Nanobody variants against a TF-B3 domain-containing protein

The target was a TF-B3 domain-containing protein from Saliceae, possibly a single domain of it.

Target sequence: MYRRPIFTKILSRTDVKHRMTIPMESFNVFQIPQGKHSKRFVFIDMIDTGRPWSFRCSTRKKDVYPKPVFSSGWIKYVRRKGLREGDQVSFFFVEKDGEEGLRFGVQAQKKLRLLGKDCWTTPF

Starting nanobody, numbered sequentially rather than by an antibody scheme: QLQLVESGGGLVQPGGSLRLSCEASGFTVSTNTMGWYRQAPGKQRELVAYIFPSGYLVYADSVKGRFTISRDNAKNTVYLQMNSLRPEDTAIYYCAKSSSLGSENPKKYWGKGTPVTVSS

The two are predicted to dock like this:
């Protein structure tokens, strides 16, 4: 199995309550068809490896700068994983052993305070 | 009918360079995610590089800074420029077309491969 990070984000209050803003640089990998402003993408769970997640990637177009988000489906992931503000998510390109093609993957980590310092759980 | 034909492989000394070509027919390279994979003897096929329709590029860590993927849309051809070659780069190199990244059932189409040997 091959994997390569796309991005990692520390979740804001809005990210856990409503929708997750995607870093603009990373938006380049989410190919929305010309003439459309959203598309649903499948993400494999990097830890619960049989479980697909589906997030709608949408752009809130302004005149100059799009604002890409994961909207539909994202909050379901947040609830299932018990994520809160300050927790972390990571997104990946994933390829299994020359199989059916390149996929997206997702994993989460919870923020912990250990020995007076902030750190992260193992991914889940 | 979809076809991918790789060329440009061969025998080269460590530190040398090669340029691989992948000529596509039956579809347009500029509107598809295209890539290069390689398979060394006794190992599984691994990703080398992707080029997305947007022009965004992805590289395996092992080749980053040494290899460059590119395309010529007029020739419907994808290239892999390989510099500073090492013995560990020895493999059969395959061109691939991915149907759709992030779809429920992504599919890849492969060429027949072009062998690259890096040896003294």
């Amino acid at each position: 199995m091959y994997r390569r990070p796309i991005f990692t984000k520390i979740l804001s209050r809005t990210d856990v309550k409503h929708r997750m803003t995607i870093p603009m640089e990373s938006f380049n990998v989410f190919q929305i068809p010309q003439g459309k402003h959203s598309k649903r993408f499948v993400f494999i769970d990097m830890i619960d490896t049989g479980r697909p997640w589906s997030f709608r990637c949408s752009t809130r177009k302004k005149d100059v700068y799009p604002k890409p988000v994961f909207s539909s489906g994202w909050i379901k992931y947040v609830r299932r994983k018990g994520l809160r503000e300050g927790d972390q998510v990571s997104f990946f390109f994933v390829e299994k052993d020359g199989e059916e093609g390149l996929r997206f993957g997702v994993q989460a980590q919870k923020k912990l305070r250990l020995l007076g310092k902030d750190c992260w759980t193992t991914p889940f | 009918q979809l076809q991918l034909v790789e060329s440009g492989g061969g025998l080269v000394q460590p530190g040398g360079s090669l340029r691989l070509s992948c000529e596509a027919s039956g579809f347009t390279v500029s509107t598809n995610t295209m890539g290069w994979y390689r398979q060394a003897p006794g190992k599984q096929r691994e990703l080398v590089a992707y080029i997305f329709p947007s022009g965004y590029l992805v590289y395996a860590d092992s080749v980053k800074g040494r290899f460059t993927i590119s395309r010529d849309n007029a020739k419907n051809t994808v290239y892999l420029q390989m510099n500073s070659l090492r013995p560990e780069d020895t493999a059969i190199y395959y061109c691939a077309k991915s149907s759709s990244l992030g779809s429920e059932n992504p599919k890849k189409y492969w060429g027949k491969g072009t062998p690259v040997t890096v040896s003294s």

Every complex described here was modelled, and every binding outcome was predicted rather than measured.

Design 1. As a result of Tyr50Asn + Ser103Asp + Glu104Asp + Pro106Arg, predicted affinity fell below that of the starting nanobody. The binder's Tyr50, in CDR2, had hydrogen-bonded to target Glu95 and rested against Leu102, while Pro106, in CDR3, had lain against target Gly101 and Arg103. The other mutated residues had only grazed the target. The variant could not be placed reliably, so its contacts were unknown and no single mutation could be blamed. None was kept.

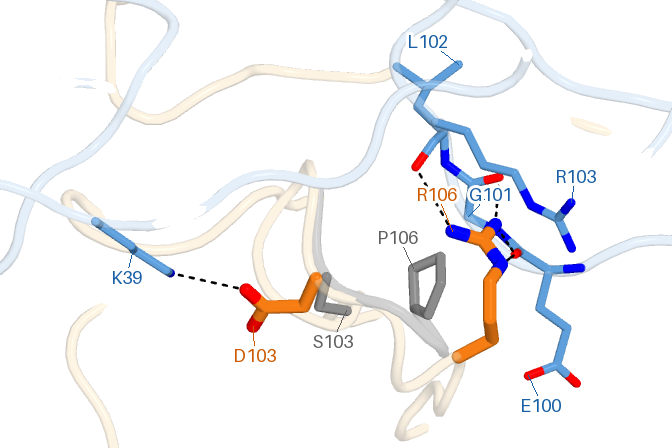
Pro106Arg and Ser103Asp, with old side chains in gray, new ones in orange, and target residues including Lys39, Gly101 and Arg103 in blue. Dashes in these pictures mark polar contacts in a single prediction; a bond that most other predictions lack is treated as absent in the text.

Design 2. Modelled engagement of the target by the Leu101Ile variant intensified, making it the best design so far. In CDR3, leucine had touched target Phe93, Leu102, Arg103 and Phe104, a largely hydrophobic patch, whereas isoleucine retained only Leu102 and Phe104. Isoleucine branches closer to the backbone and may have suited the loop's shape, but the contacts alone did not explain the gain.

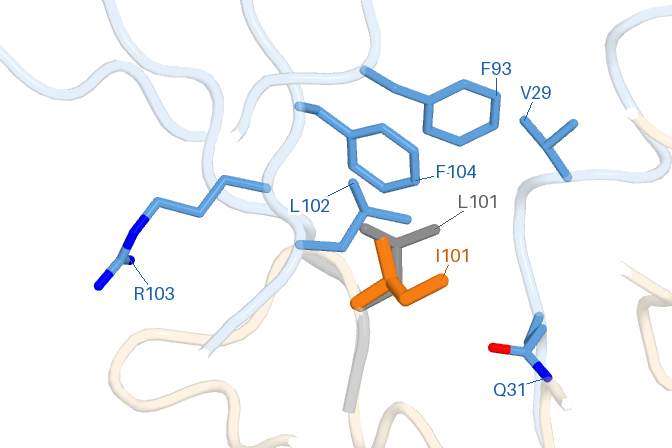
Leu101Ile with target residues including Phe93, Leu102, Arg103 and Phe104.

Design 3. For Tyr59Arg, the binding prediction was parity with the best design so far. This CDR2 residue hydrogen-bonded to target Arg4 through its backbone both before and after the mutation. A backbone bond can survive a change of side chain, which probably accounted for the tolerance. Tyr59 was retained.

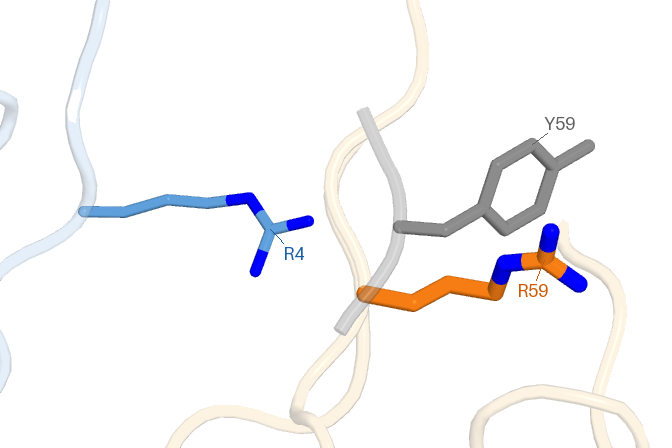
Tyr59Arg with target Arg4.

Design 4. With Thr33Ile + Leu57Met + Gly102Tyr + Glu104Asp, predicted affinity dropped sharply against the best design so far. The binder's Gly102 had shared a backbone-to-backbone hydrogen bond with target Val42, while Thr33 and Glu104 had made only glancing contact and Leu57 nothing steady. That made the glycine a reasonable suspect, but the mutations came together and gave no dependable model of the complex. All were dropped.

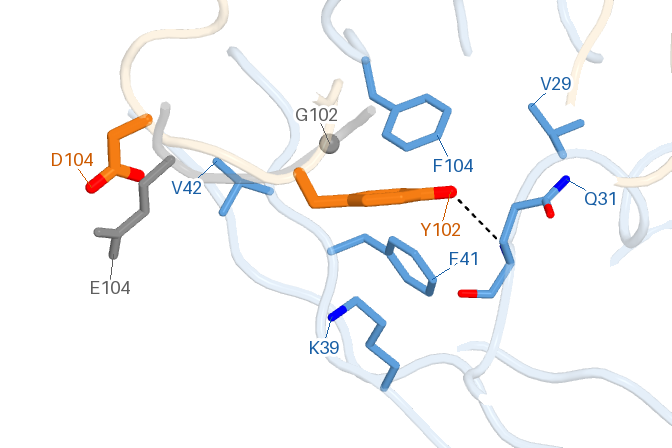
Gly102Tyr and Glu104Asp with target residues including Phe41, Val42 and Phe104.

Design 5. Computed engagement by the Ser103Asn variant persisted essentially unchanged. In CDR3, serine had brushed target Val42 and Arg103, and the longer asparagine formed a hydrogen bond to target Lys39. Elsewhere, binder Ser54 lost its packing against target Asn28, which may have offset the new bond. Surface hydrogen bonds also compete with water and often add little. The mutation was not carried forward.

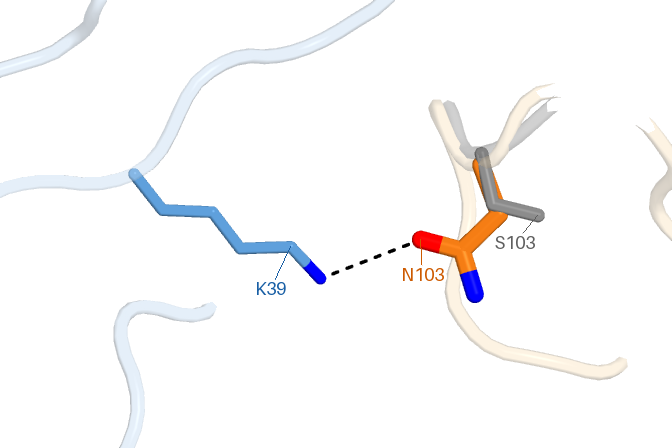
Ser103Asn with target Lys39.

Design 6. For Tyr56Thr, the predicted result was a loss of binding relative to the best design so far. This CDR2 tyrosine had lain against Asn28 and Val29 on a target helix. Threonine was probably too short to cover the same surface as the aromatic ring, although the variant's placement was too uncertain to confirm this. Tyr56 stayed.

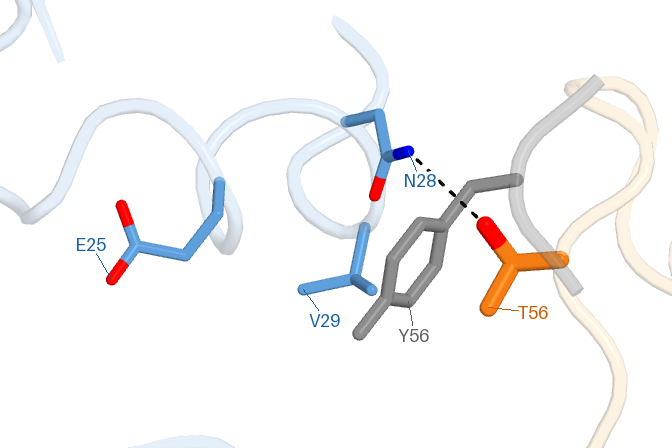
Tyr56Thr with target Glu25, Asn28 and Val29.

Design 7. As a result of Phe52Leu, predicted affinity increased greatly. The CDR2 phenylalanine had contacted target Val29 and Phe93, and leucine kept only Val29. Around it, binder Ile101 reached target Phe93, Tyr50 hydrogen-bonded to the backbone of target Leu102, Val58 moved from target Arg4 to Tyr2, and Pro106 left target Gly101. A smaller hydrophobic side chain may have let its neighbours settle more favorably. Leu52 joined Ile101 in the best design so far.

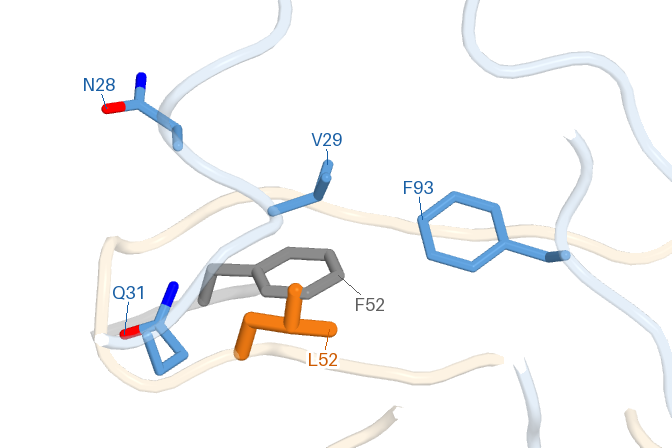
Phe52Leu with target Asn28, Val29, Gln31 and Phe93.

Design 8. Modelled engagement by the Ser103Leu variant waned. Like serine, leucine only skimmed target Val42 and Arg103, and it added a faint contact with Lys39. Binder Tyr50 gained a hydrogen bond to target Glu95, while Lys108 lost one to the backbone of target Gly98. Since asparagine had been tolerated, this site near charged residues seemed to prefer a polar side chain to a greasy one with little to bury itself against. Ser103 was kept.

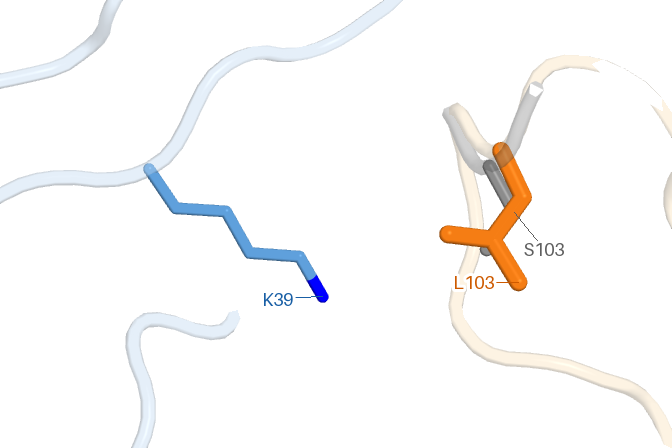
Ser103Leu with target Lys39.

Design 9. For Thr33Ile + Ser100Pro + Gly102Ser + Glu104Asp, computed binding showed a large loss relative to the best design so far. Where glycine had bonded backbone to backbone with target Val42, Ser102 used its side chain, and its own backbone paired with target Leu102. Pro100 grazed that same leucine, while Ile33 and Asp104 made no lasting contact. Binder Lys107 gained a backbone bond to target Glu100, but Tyr50 and Lys108 lost their bonds to the target's backbone. CDR3 appeared to have shifted unfavorably, though the cause was not isolated, and the set was discarded.

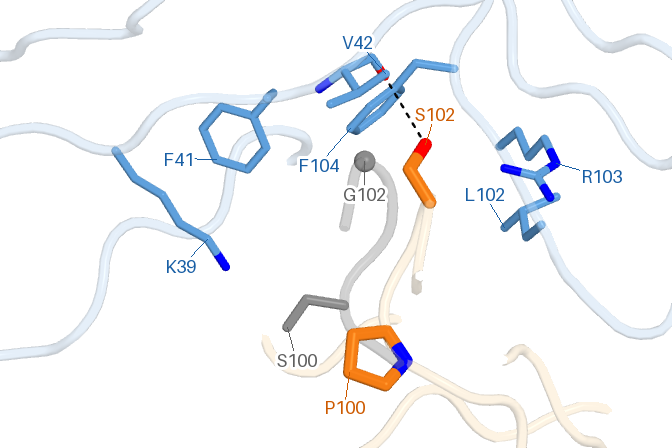
Gly102Ser and Ser100Pro with target residues including Lys39, Val42 and Leu102.

Design 10. After Lys108Arg, predicted affinity held about level. Both side chains formed a salt bridge from CDR3 to target Glu95, and arginine exchanged lysine's hydrogen bond to the target's Gly98 backbone for packing against Gly101. The positive charge seemed to matter more than which residue supplied it. Lys108 remained in the best design so far.

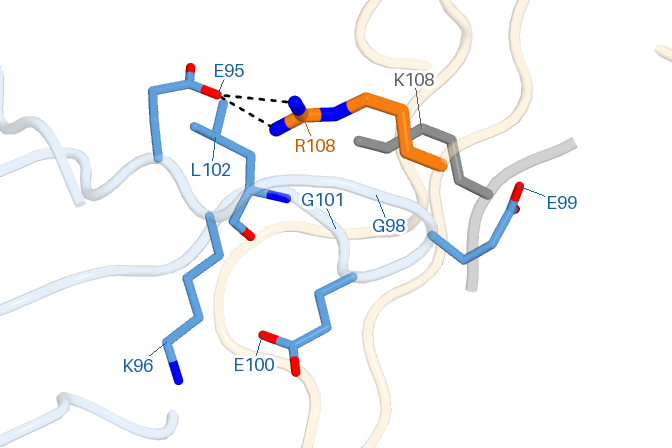
Lys108Arg with target residues including Glu95, Gly98 and Gly101.

Design 11. Engagement of the target by the Pro106Lys variant was predicted to weaken. Proline had rested against target Arg103, whereas lysine brought a positive charge close to that positive side chain. The salt bridge from binder Lys108 to target Glu95 also disappeared. Repulsion and the missing bridge plausibly outweighed new contacts from binder Leu47 to target Leu102 and from Ser103 to target Lys39. Pro106 was retained.

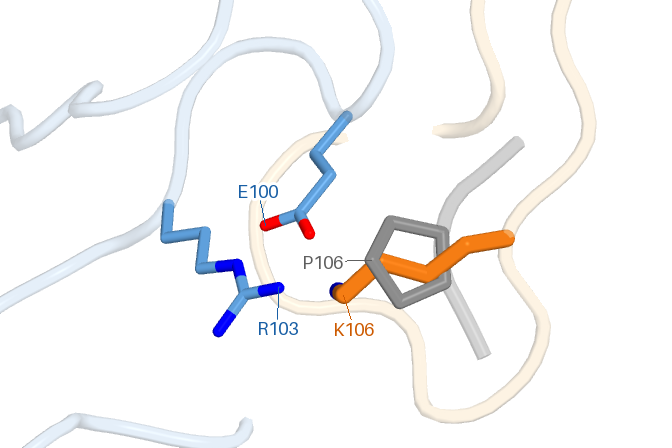
Pro106Lys with target Glu100 and Arg103.

Design 12. For Ile101Leu, which restored the starting residue, the binding prediction was a loss relative to the best design so far. Both isomers touched target Phe93, Leu102, Arg103 and Phe104. With leucine, binder Tyr50 lost its bond to the backbone of target Leu102, and Pro106 regained target Gly101. Isoleucine had now been preferred with either phenylalanine or leucine at position 52, suggesting that its shape mattered, and it was kept.

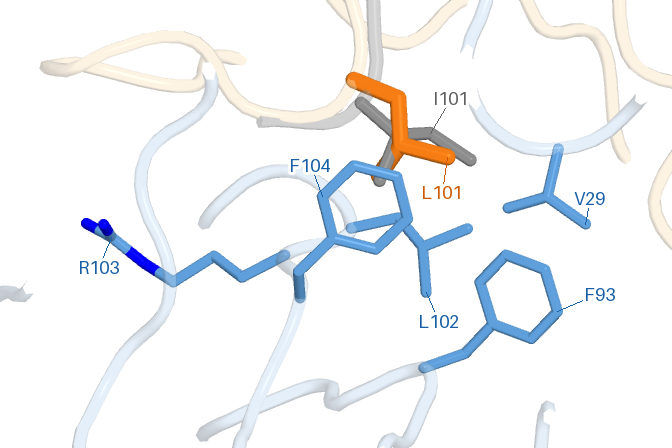
Ile101Leu with target Val29, Phe93, Leu102, Arg103 and Phe104.

Design 13. As a result of Tyr50Asp + Leu52Tyr + Tyr59Asn + Gly102Pro, expected affinity decreased steeply. The original residues had contacted target Leu102, Val29, Tyr2 and Val42, respectively, and no trustworthy arrangement emerged for their replacements. Aspartate could have repelled target Glu95, tyrosine returned bulk to position 52, and proline restricts the backbone and lacks its amide hydrogen. Any of these might have contributed, and none of the mutations was adopted.

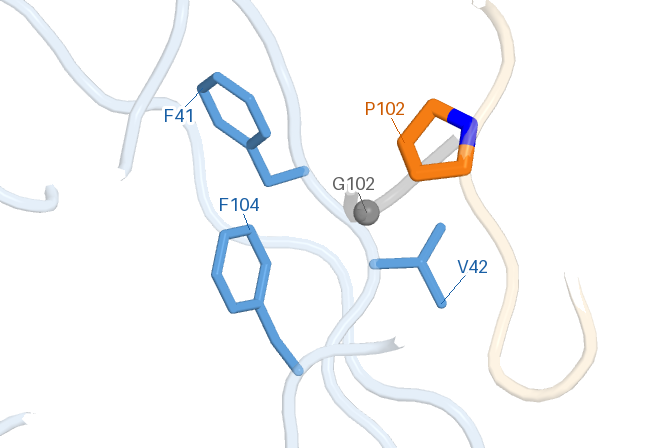
Gly102Pro, laid onto the earlier design's pose, with target Phe41, Val42 and Phe104.

Design 14. Computed engagement by the Ser54Leu variant waned. This CDR2 serine had nestled against target Asn28 and hydrogen-bonded to its backbone. Leucine instead met target Gln31, through packing and a bond from its own backbone. Binder Lys64 gained contact with target Arg4, but Leu52 lost target Val29 and Lys108 lost its bond to target Gly98. A small hydroxyl-bearing residue apparently fitted the helix better, and Ser54 stayed.

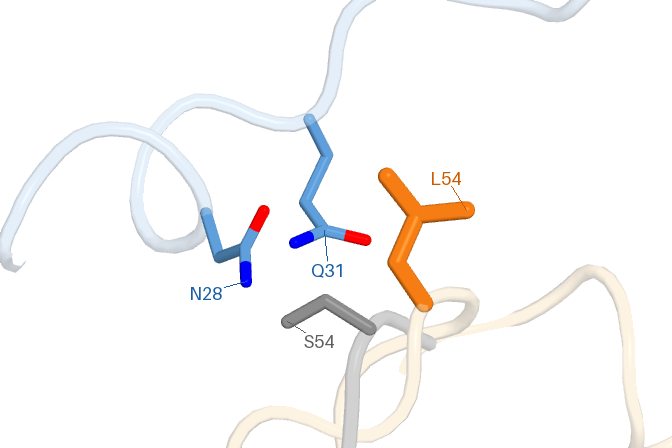
Ser54Leu with target Asn28 and Gln31.

Design 15. For Thr31Ser + Ser98Asn + Ser100Asp + Lys107Arg, predicted binding showed a gain over the best design so far. Ser98 in CDR3 had made no stable contact, but Asn98 lay against target Leu102 and hydrogen-bonded to its backbone. Arg107 only brushed target Glu99 and Gly101, and Ser31 and Asp100 had no steady partner on the target. Binder Tyr50 switched its hydrogen bond from target Leu102 to Glu95, Leu52 gained target Phe93, and Leu47 and Val58 left target Tyr2, with Leu47 moving to Arg4. Asn98 offered the most visible explanation but was never tested alone, so the credit belonged to the whole set, which was carried forward.

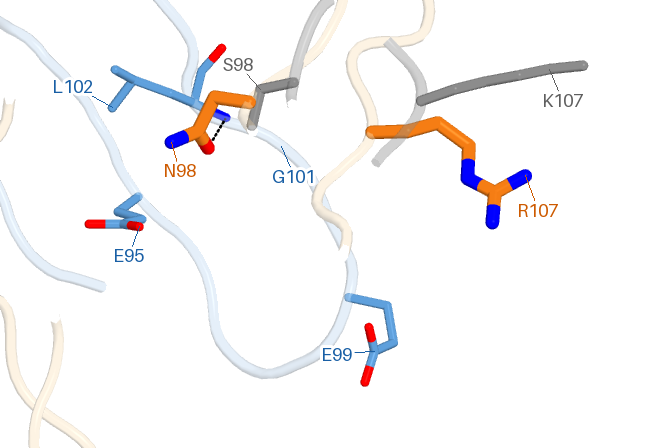
Ser98Asn and Lys107Arg with target Glu95, Glu99, Gly101 and Leu102.

Design 16. With Gly102Tyr alone, predicted affinity fell far below that of the best design so far. Tyrosine hydrogen-bonded to the backbone of target Val29 and pressed against Lys39, Phe41 and Phe104, and binder Lys108 gained a bond to the backbone of target Glu100. However, glycine's backbone pairing with target Val42 vanished, as did the packing of binder Pro53, Asn98 and Lys108 against target Gln31, Leu102 and Gly101, respectively. The large ring probably made its contacts at the expense of the surrounding fit. Gly102 was kept.

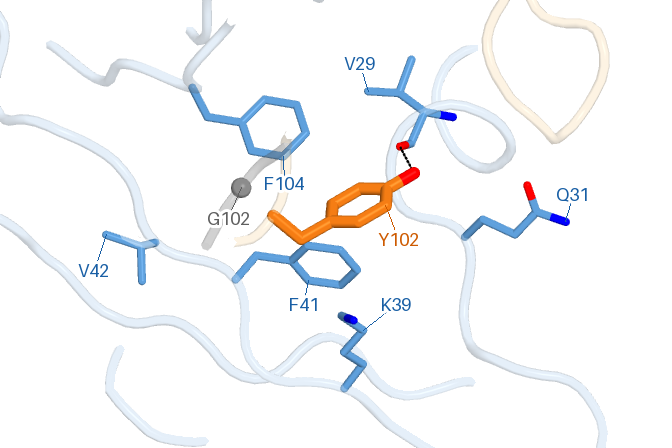
Gly102Tyr with target residues including Val29, Lys39, Phe41, Val42 and Phe104.

The best design overall was design 15, which differed from the start by Thr31Ser + Phe52Leu + Ser98Asn + Ser100Asp + Leu101Ile + Lys107Arg. It was predicted to bind far better than the starting nanobody, with moderate confidence in its modelled interface.

Final sequence: QLQLVESGGGLVQPGGSLRLSCEASGFTVSSNTMGWYRQAPGKQRELVAYILPSGYLVYADSVKGRFTISRDNAKNTVYLQMNSLRPEDTAIYYCAKNSDIGSENPRKYWGKGTPVTVSS

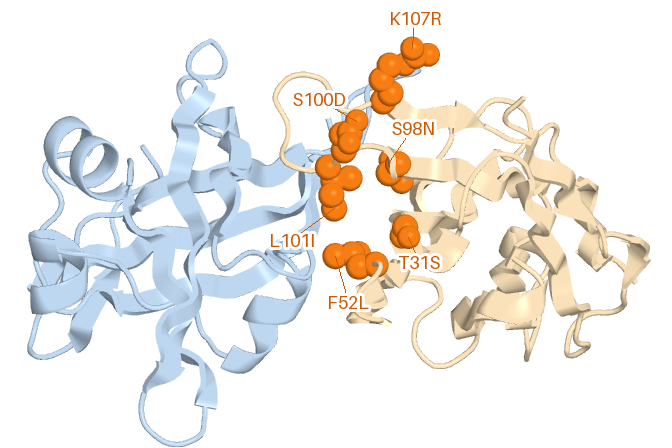
The whole final complex, with the target in pale blue, the binder in pale orange, and side chains that differ from the start as orange spheres.

Taken together, the predictions favored a binder that covered target Val29, Phe93, Leu102 and Phe104 with hydrophobic side chains of suitable shape: leucine rather than phenylalanine at binder position 52, and isoleucine rather than leucine at 101. Against the target helix, they favored an aromatic Tyr56 and a small, polar Ser54. Target Glu95 was met by hydrogen bonds from binder Tyr37, in the framework, and Tyr50, and by a positive charge at 108, where lysine and arginine served about equally. In CDR3, the preferred design paired Gly102 with the backbone of target Val42 and set Asn98 and Pro106 along the target's Gly101 to Arg103 segment, though Asn98 was supported only as part of a group.

The predictions argued against a positive charge at binder position 106 beside target Arg103, leucine at 54 or 103, and a short side chain at 56. Above all, they favored keeping glycine at binder position 102: every design that replaced it fared far worse, although only tyrosine was tested on its own.